Binding a small helical protein to chloroplast thioredoxin M

A protein surface that mixes oily side chains with charges and exposed backbone poses a chemical problem. A binder has to cover the nonpolar parts while offering partners to the polar groups it strips of water. Here that surface belongs to chloroplastic M-type thioredoxin, and the binder is a helical miniprotein of 85 residues. Nothing has been measured at the bench: all structures and effects on binding are computed predictions.

The target sequence: MALVARRAAVPSARSSARPAFARAAPRRSVVVRAEAGAVNDDTFKNVVLESSVPVLVDFWAPWCGPCRIIAPVVDEIAGEYKDKLKCVKLNTDESPNVASEYGIRSIPTIMVFKGGKKCETIIGAVPKATIVQTVEKYLN

The starting binder: DAELRRLAVRFNLRLNNHVDYPEQPVPDDLRARVDELSAALQAAEGRGELAAAMREFYDEEDEEVRAMYPDLRDEIDALRRAAGQ

Structure prediction before any mutation:
Amino acid sequence: MALVARRAAVPSARSSARPAFARAAPRRSVVVRAEAGAVNDDTFKNVVLESSVPVLVDFWAPWCGPCRIIAPVVDEIAGEYKDKLKCVKLNTDESPNVASEYGIRSIPTIMVFKGGKKCETIIGAVPKATIVQTVEKYLN
Amino acid sequence: DAELRRLAVRFNLRLNNHVDYPEQPVPDDLRARVDELSAALQAAEGRGELAAAMREFYDEEDEEVRAMYPDLRDEIDALRRAAGQ
């Protein structure tokens, strides 16, 4: 019984990564921006004090109503100053040692760090422009 | 302990927010005692010093704080439990 070997069919090679029709970019109900990261007692030294760029730290807690006003402002600044400024948030309920070490007595409080040193303290829920004017003094 | 420090710092922040952003006048002696507590908690290096600072504050101000800031009542109770009452 002889079985005839068959030639393989020619493969069709088409590699279009994506059809144009499925391209509807998911918009954008969302502003595309970097969100501020989180830090805690264990990561503060590495993320904030050892940063090669200036760092804005937002001290907050869940029970703090005015902190909710500041949080999206910090996220906006993080996106607008990407690569020039690192923005992070520290939950004081979870990180009491850093809060105590830097004398945080009320929240929201924003601190600016550069070269491993505290350079500025902004207390209270202030306008975005005030925060921007302050951080721009320390940009490289 | 880590739990006592966490509770003490949270209480101090909440109390200072009431005193620094008051909805009603703050007695001058209460403001001064709150400032003393804040400094003592910042300087405390261990549980013994933390507990001492909290006891000193409670002996004089606990009833006034509970009356003026009822939202802090559970915080005070949690602190007393953590400090070993």
């Amino acid at each position: 019984m002889a079985l005839v070997a068959r030639r393989a069919a020619v493969p069709s090679a088409r590699s279009s990564a994506r059809p144009a029709f499925a391209r509807a970019a998911p918009r954008r109900s969302v502003v595309v921006r970097a969100e501020a990261g989180a830090v805690n007692d264990d990561t503060f030294k590495n993320v904030v004090l050892e940063s090669s760029v200036p760092v804005l730290v937002d001290f907050w807690a869940p029970w703090c109503g005015p902190c909710r006003i500041i949080a999206p402002v910090v996220d906006e600044i993080a996106g607008e100053y990407k690569d020039k400024l690192k923005c992070v948030k520290l939950n004081t309920d979870e990180s009491p040692n850093v809060a105590s070490e830097y004398g945080i007595r009320s929240i929201p409080t924003i601190m600016v760090f550069k070269g491993g040193k505290k350079c500025e303290t902004i207390i209270g829920a202030v306008p975005k422009a005030t925060i921007v004017q302050t951080v721009e003094k320390y940009l490289n | 302990d880590a739990e006592l420090r966490r509770l003490a710092v949270r209480f101090n922040l909440r109390l200072n927010n009431h005193v620094d952003y008051p909805e009603q006048p703050v007695p001058d002696d209460l403001r001064a005692r709150v400032d003393e507590l804040s400094a003592a908690l910042q300087a405390a290096e261990g549980r013994g010093e933390l507990a001492a600072a909290m006891r000193e504050f409670y002996d004089e101000e606990d009833e006034e704080v509970r009356a003026m800031y009822p939202d802090l009542r559970d915080e005070i109770d949690a602190l007393r439990r953590a400090a070993g009452q």

The binder's first helix makes most of the initial contacts, lying across the target's Trp63, Asp93, Pro96 and the loop from Ile104 to Ile107. Each design is compared with its parent sequence, the best one so far.

The first design changes arginine 10 to threonine and asparagine 16 to glutamine, and what this produces in the prediction is essentially unaltered binding. Binder Arg10 lies against the target's Trp63 and forms a salt bridge with its Asp93, whereas threonine offers Asp93 a hydrogen bond. Binder position 16 trades a hydrogen bond to target Arg105 for contact with Ser106. Other contacts shift too, so gains and losses may cancel. The parent sequence stays.

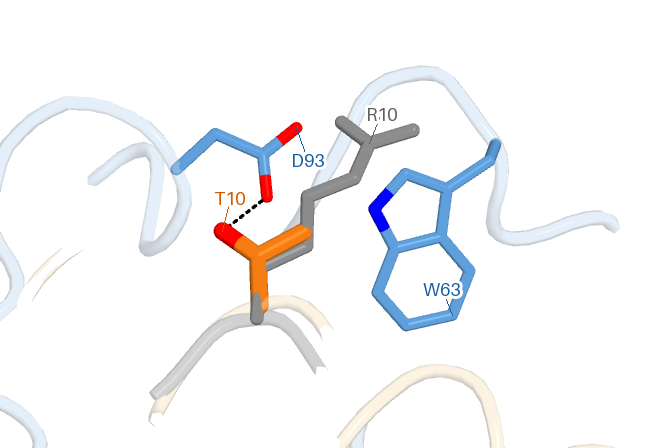
Arginine 10 to threonine beside target Trp63 and Asp93, with the old side chain gray, the new one orange and target residues blue. Only one of the repeated predictions is pictured each time, with dashes for its possible hydrogen bonds; the text goes by what most predictions agree on, which may be fewer bonds.

With arginine 6 to valine and leucine 13 to phenylalanine, we'd expect weaker binding than the parent's. Binder Arg6 originally touches target Asp93 and Pro96, while Leu13 sits among the target's Trp63, Thr92, Ile104 and Arg105. The variant cannot be placed reliably on the target, and the two effects cannot be separated.

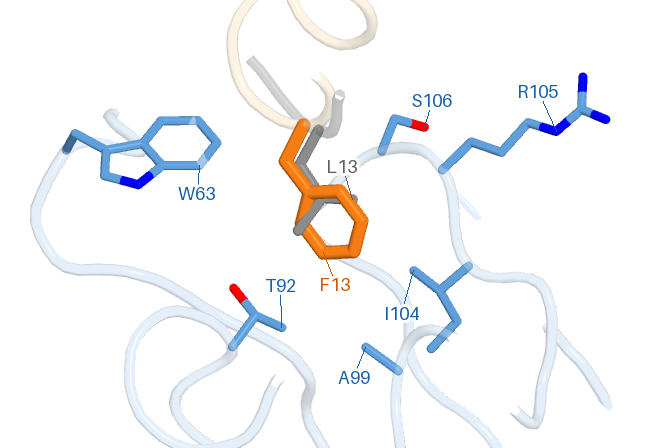
Leucine 13 to phenylalanine among target Trp63, Thr92, Ile104 and Arg105.

Changing asparagine 16 to tyrosine and aspartate 20 to alanine gives a predicted loss in affinity. Tyrosine rests against target Arg105 and Ser106 without asparagine's hydrogen bond, and alanine gives up aspartate's salt bridge to Arg105. The added packing seems a poor exchange for these polar partners.

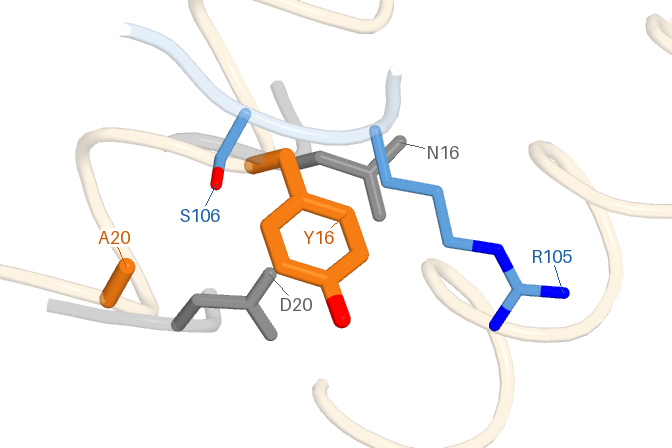
Asparagine 16 to tyrosine and aspartate 20 to alanine near target Arg105 and Ser106.

After a change of glutamine 42 to threonine, modelled affinity probably stays level with the parent's. This glutamine, on the binder's second helix, only grazes target Ser100, so there is apparently little to lose when the shorter threonine makes no lasting contact.

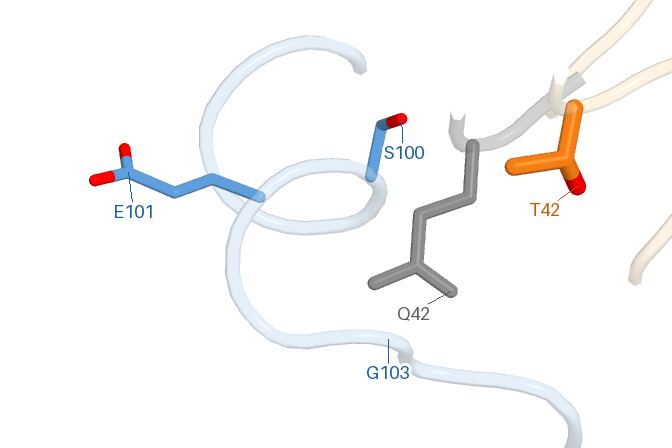
Glutamine 42 to threonine near target Ser100, Glu101 and Gly103.

What leucine 13 to histidine and asparagine 17 to threonine produce together is much weaker predicted binding. In the parent, binder Asn17 touches target Trp63 and Ser106 and hydrogen-bonds to the backbone of Ile107. No dependable bound structure emerges for the variant. Histidine may be too polar for leucine's surroundings, threonine may be too short to reach the backbone, or both.

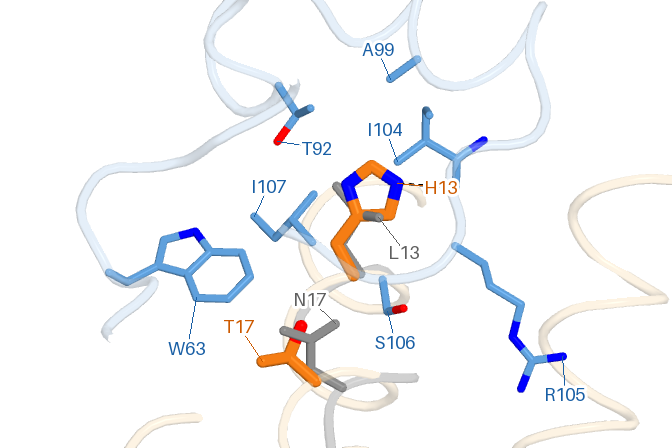
Leucine 13 to histidine and asparagine 17 to threonine, with target Trp63, Thr92 and Ile104 through Ile107.

For asparagine 16 to aspartate, we'd expect binding to be weaker than the parent's. A negative charge beside target Arg105 looks attractive on paper, but the modelled aspartate only touches it, losing the hydrogen bond and forming no salt bridge. Opposite charges need suitable geometry to pair.

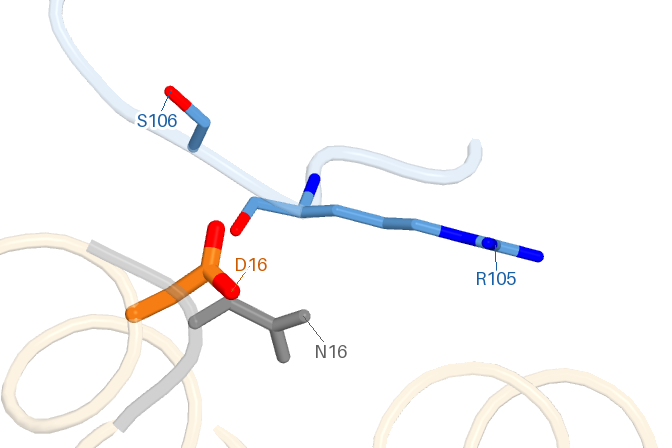
Asparagine 16 to aspartate beside target Arg105 and Ser106.

The asparagine 16 to histidine design shows a computed loss in affinity. Histidine also keeps contact with target Arg105 without the hydrogen bond. That bond plausibly matters, although the earlier glutamine design gives it up at no net cost, perhaps because other contacts compensate there.

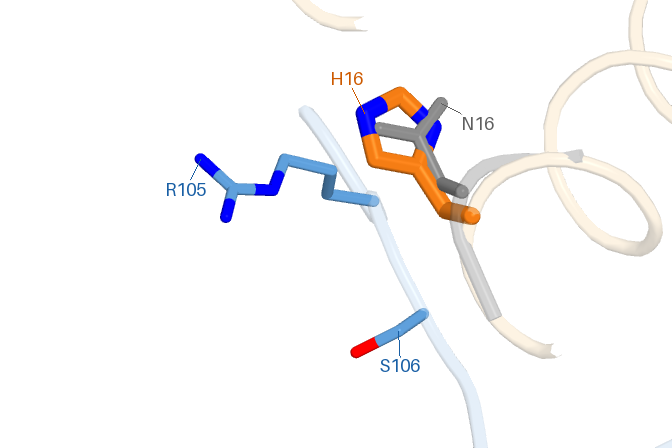
Asparagine 16 to histidine beside target Arg105 and Ser106.

With arginine 10 to tyrosine and leucine 13 to phenylalanine, predicted affinity sinks far below the parent's. Tyrosine cannot reproduce arginine's salt bridge to target Asp93, and phenylalanine may crowd the space beside target Trp63. Both ideas are inferences, since the variant's position on the target is uncertain.

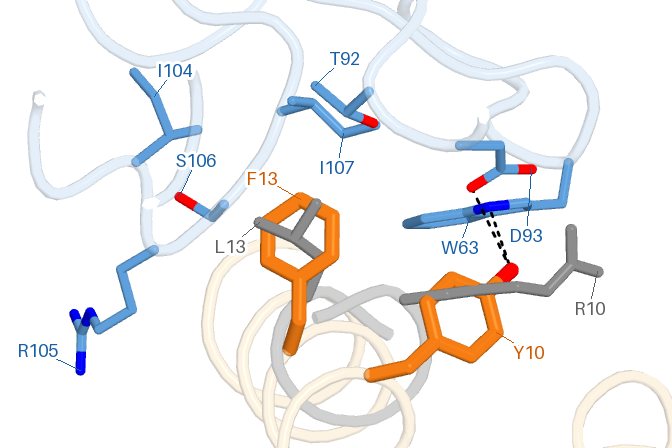
Arginine 10 to tyrosine and leucine 13 to phenylalanine near target Trp63, Thr92, Asp93 and Ile104.

What asparagine 17 to proline produces is far weaker computed binding, with no trustworthy bound arrangement. Proline cannot supply asparagine's hydrogen bond to the backbone of target Ile107. It also lacks the backbone amide hydrogen that helices rely on, so it may distort the binder's first helix.

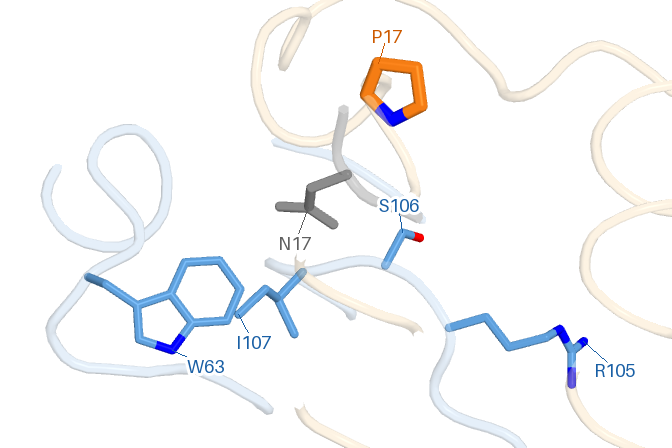
Asparagine 17 to proline near target Trp63, Ser106 and Ile107.

For methionine 68 to alanine, we'd expect binding on par with the parent's. Neither side chain, on the binder's third helix, makes consistent contact with the target, which probably explains the indifference. The starting binder remains the parent sequence.

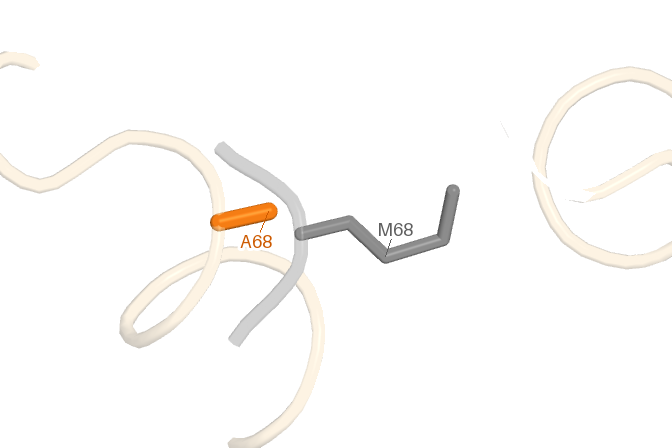
Methionine 68 to alanine, with no target residue near enough to draw.

Changing leucine 13 to lysine and asparagine 16 to glutamine brings a large predicted loss in affinity, and the variant finds no convincing placement. Suspicion falls on lysine, because burying a charge against target Trp63 and Ile104 should be costly and the glutamine is tolerated in an earlier pairing. Neither change is tested alone, however.

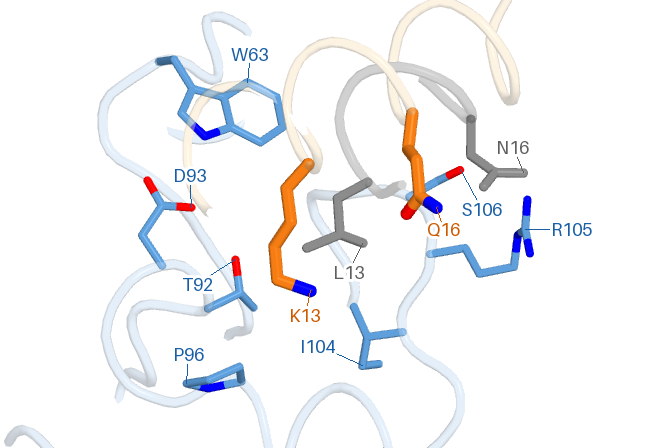
Leucine 13 to lysine and asparagine 16 to glutamine among target Trp63, Thr92, Ile104 and Arg105.

With leucine 13 to isoleucine, modelled affinity probably rises above the parent's. The side chain keeps its size and oily character but branches closer to the backbone. It still touches target Trp63 and Thr92, and in this structure it reaches Ile107 in place of Ile104 and Arg105, suggesting a better match of shape. This design becomes the parent sequence.

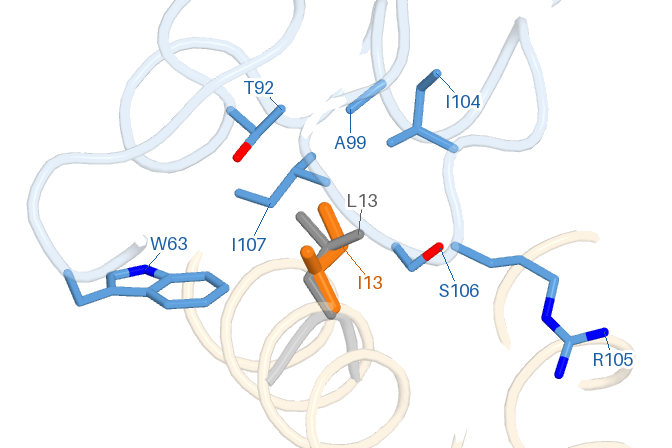
Leucine 13 to isoleucine among target Trp63, Thr92, Ile104, Arg105 and Ile107.

What arginine 14 to proline produces is a steep drop in predicted binding. Binder Arg14 leans on target Trp63 in the parent, while the variant's contacts cannot be read with confidence. Proline probably both removes that packing and disturbs the helix carrying the binder's Ile13 and Asn17.

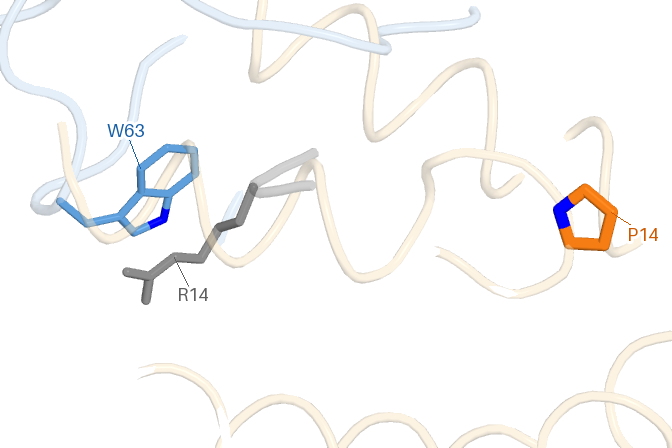
Arginine 14 to proline beside target Trp63, with the variant superimposed on the parent's pose.

For arginine 10 to glutamate, we'd expect weaker binding than the parent's. Both side chains touch target Asp93, but glutamate brings one negative charge up against another. Repulsion is the likely cost.

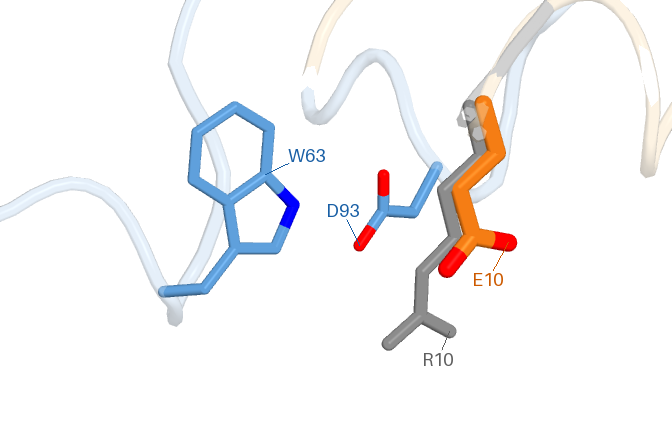
Arginine 10 to glutamate near target Trp63 and Asp93.

Changing glutamate 60 to arginine and glutamate 75 to aspartate yields a computed gain in affinity. These positions, on the binder's third and fourth helices, have no persistent target contact before or after. Binder Ile13 picks up contact with target Ser106, but the contacts do not really explain the gain, and neither change can be credited alone. Both pass into the parent sequence.

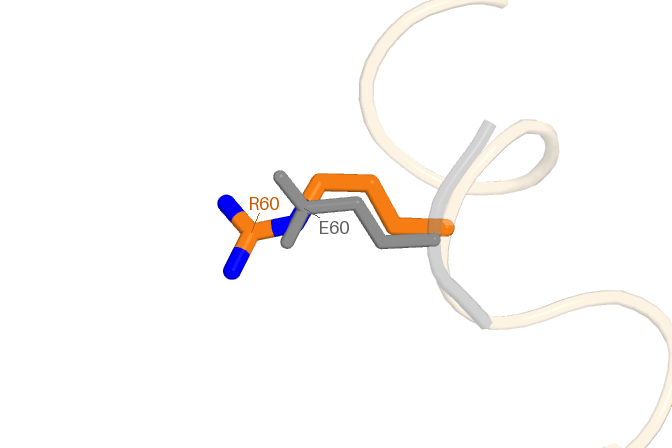
Glutamate 60 to arginine, with the old binder superimposed on the new pose and no target residue near enough to draw.

With tyrosine 21 to phenylalanine, predicted affinity probably climbs above the parent's. Tyrosine, in the loop after the binder's first helix, only brushes target Ser106, Ile107, Ile123 and Gly124. Phenylalanine settles against Ser106 and Gly124, and binder Asp20 also gains contact with that serine. Removing the hydroxyl may let the ring sit closer. The change is carried forward.

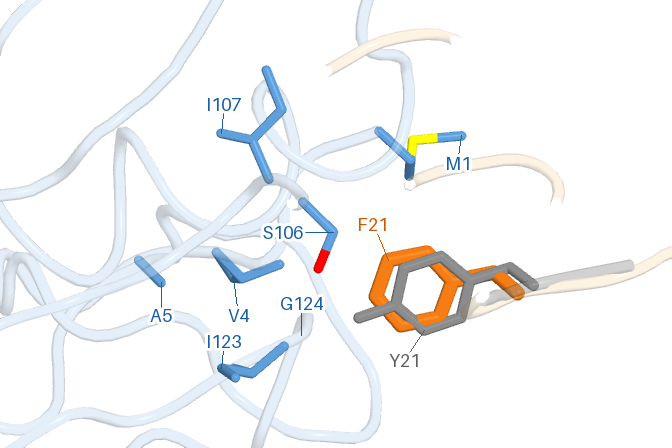
Tyrosine 21 to phenylalanine near target Ser106, Ile107, Ile123 and Gly124.

What arginine 14 to lysine and glutamine 42 to isoleucine produce is about the same predicted binding. Lysine preserves the packing against target Trp63. Binder Gln42 hydrogen-bonds to the backbone of target Glu101 in this parent, whereas isoleucine merely skims Ser100 and Gly103, so that bond appears dispensable. Neither change is kept.

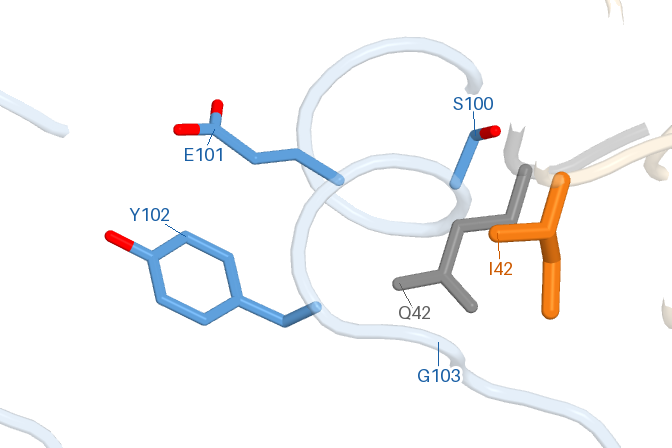
Glutamine 42 to isoleucine beside target Ser100 through Gly103.

For arginine 10 to methionine, we'd expect binding to fall below the parent's. Methionine still touches target Asp93 but cannot form arginine's salt bridge. Taken with the threonine and glutamate designs, this suggests that Asp93 needs a positive charge or a hydrogen-bond donor opposite it.

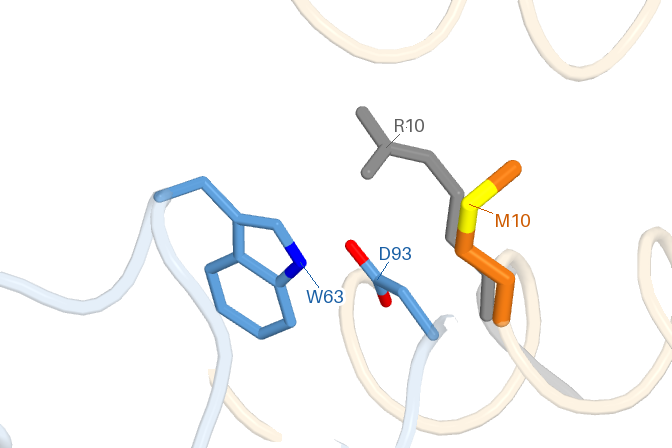
Arginine 10 to methionine near target Trp63 and Asp93.

The isoleucine 13 to phenylalanine design shows a large computed loss in affinity. In this parent, isoleucine touches target Trp63, Thr92, Ile104, Arg105 and Ile107. The ring keeps these and adds Ala99 and Ser106, and binder Asn16 and Asp20 gain polar contacts with target Arg105. However, binder Ser38 and Gln42 lose their hold on the target. The bulkier ring may force the helices to sit differently, a reminder that touching more residues need not mean fitting better.

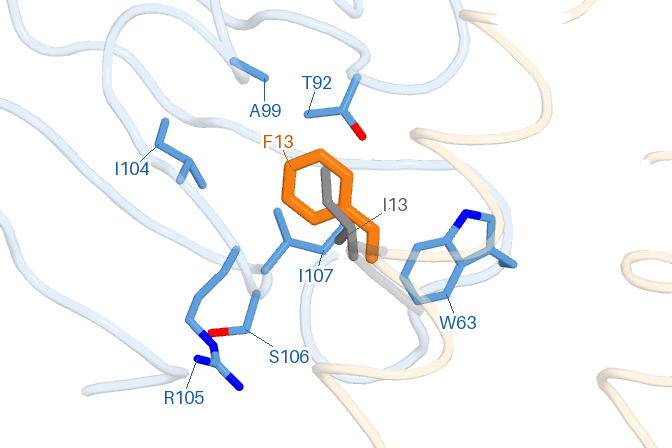
Isoleucine 13 to phenylalanine among target Trp63, Thr92, Ala99 and Ile104 through Ile107.

The best design overall combines leucine 13 to isoleucine, tyrosine 21 to phenylalanine, glutamate 60 to arginine and glutamate 75 to aspartate. Its interface is modelled with confidence, and it is predicted to bind far better than the starting binder.

Its sequence: DAELRRLAVRFNIRLNNHVDFPEQPVPDDLRARVDELSAALQAAEGRGELAAAMREFYDREDEEVRAMYPDLRDDIDALRRAAGQ

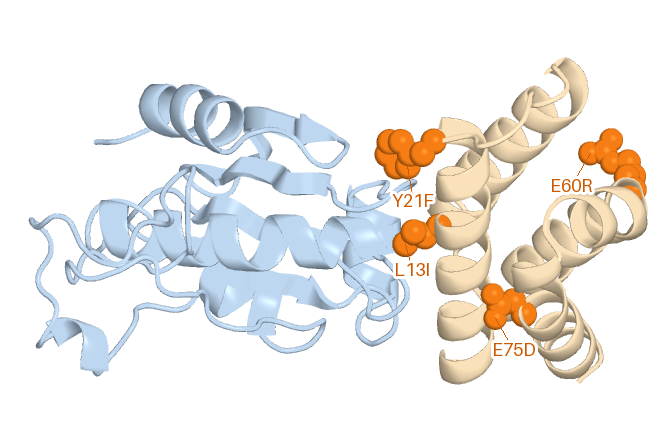
The whole final complex, with the target pale blue, the binder pale orange and side chains that differ from the start as orange spheres.

The predictions favor an unbroken first helix with a medium-sized aliphatic residue at binder position 13, preferably isoleucine, facing target Trp63 and Ile107. Around it, they favor binder Arg10 opposite target Asp93, a long side chain such as arginine or lysine at 14 against target Trp63, and asparagines at 16 and 17 to hydrogen-bond with target Arg105 and the Ile107 backbone. Phenylalanine suits binder position 21 beside target Ser106 and Gly124. Binder Arg5 and Val9 cover target Pro96, and binder Asp35 pairs with target Arg105, though these positions are never varied.

Binder positions 42 and 68 appear tolerant, while Arg60 and Asp75 are favored as a pair for reasons that remain unclear. The predictions argue against proline in the first helix, acidic or purely nonpolar residues at 10, and aspartate or histidine at 16. At position 13 they disfavor an aromatic ring and, less certainly, a polar or charged side chain.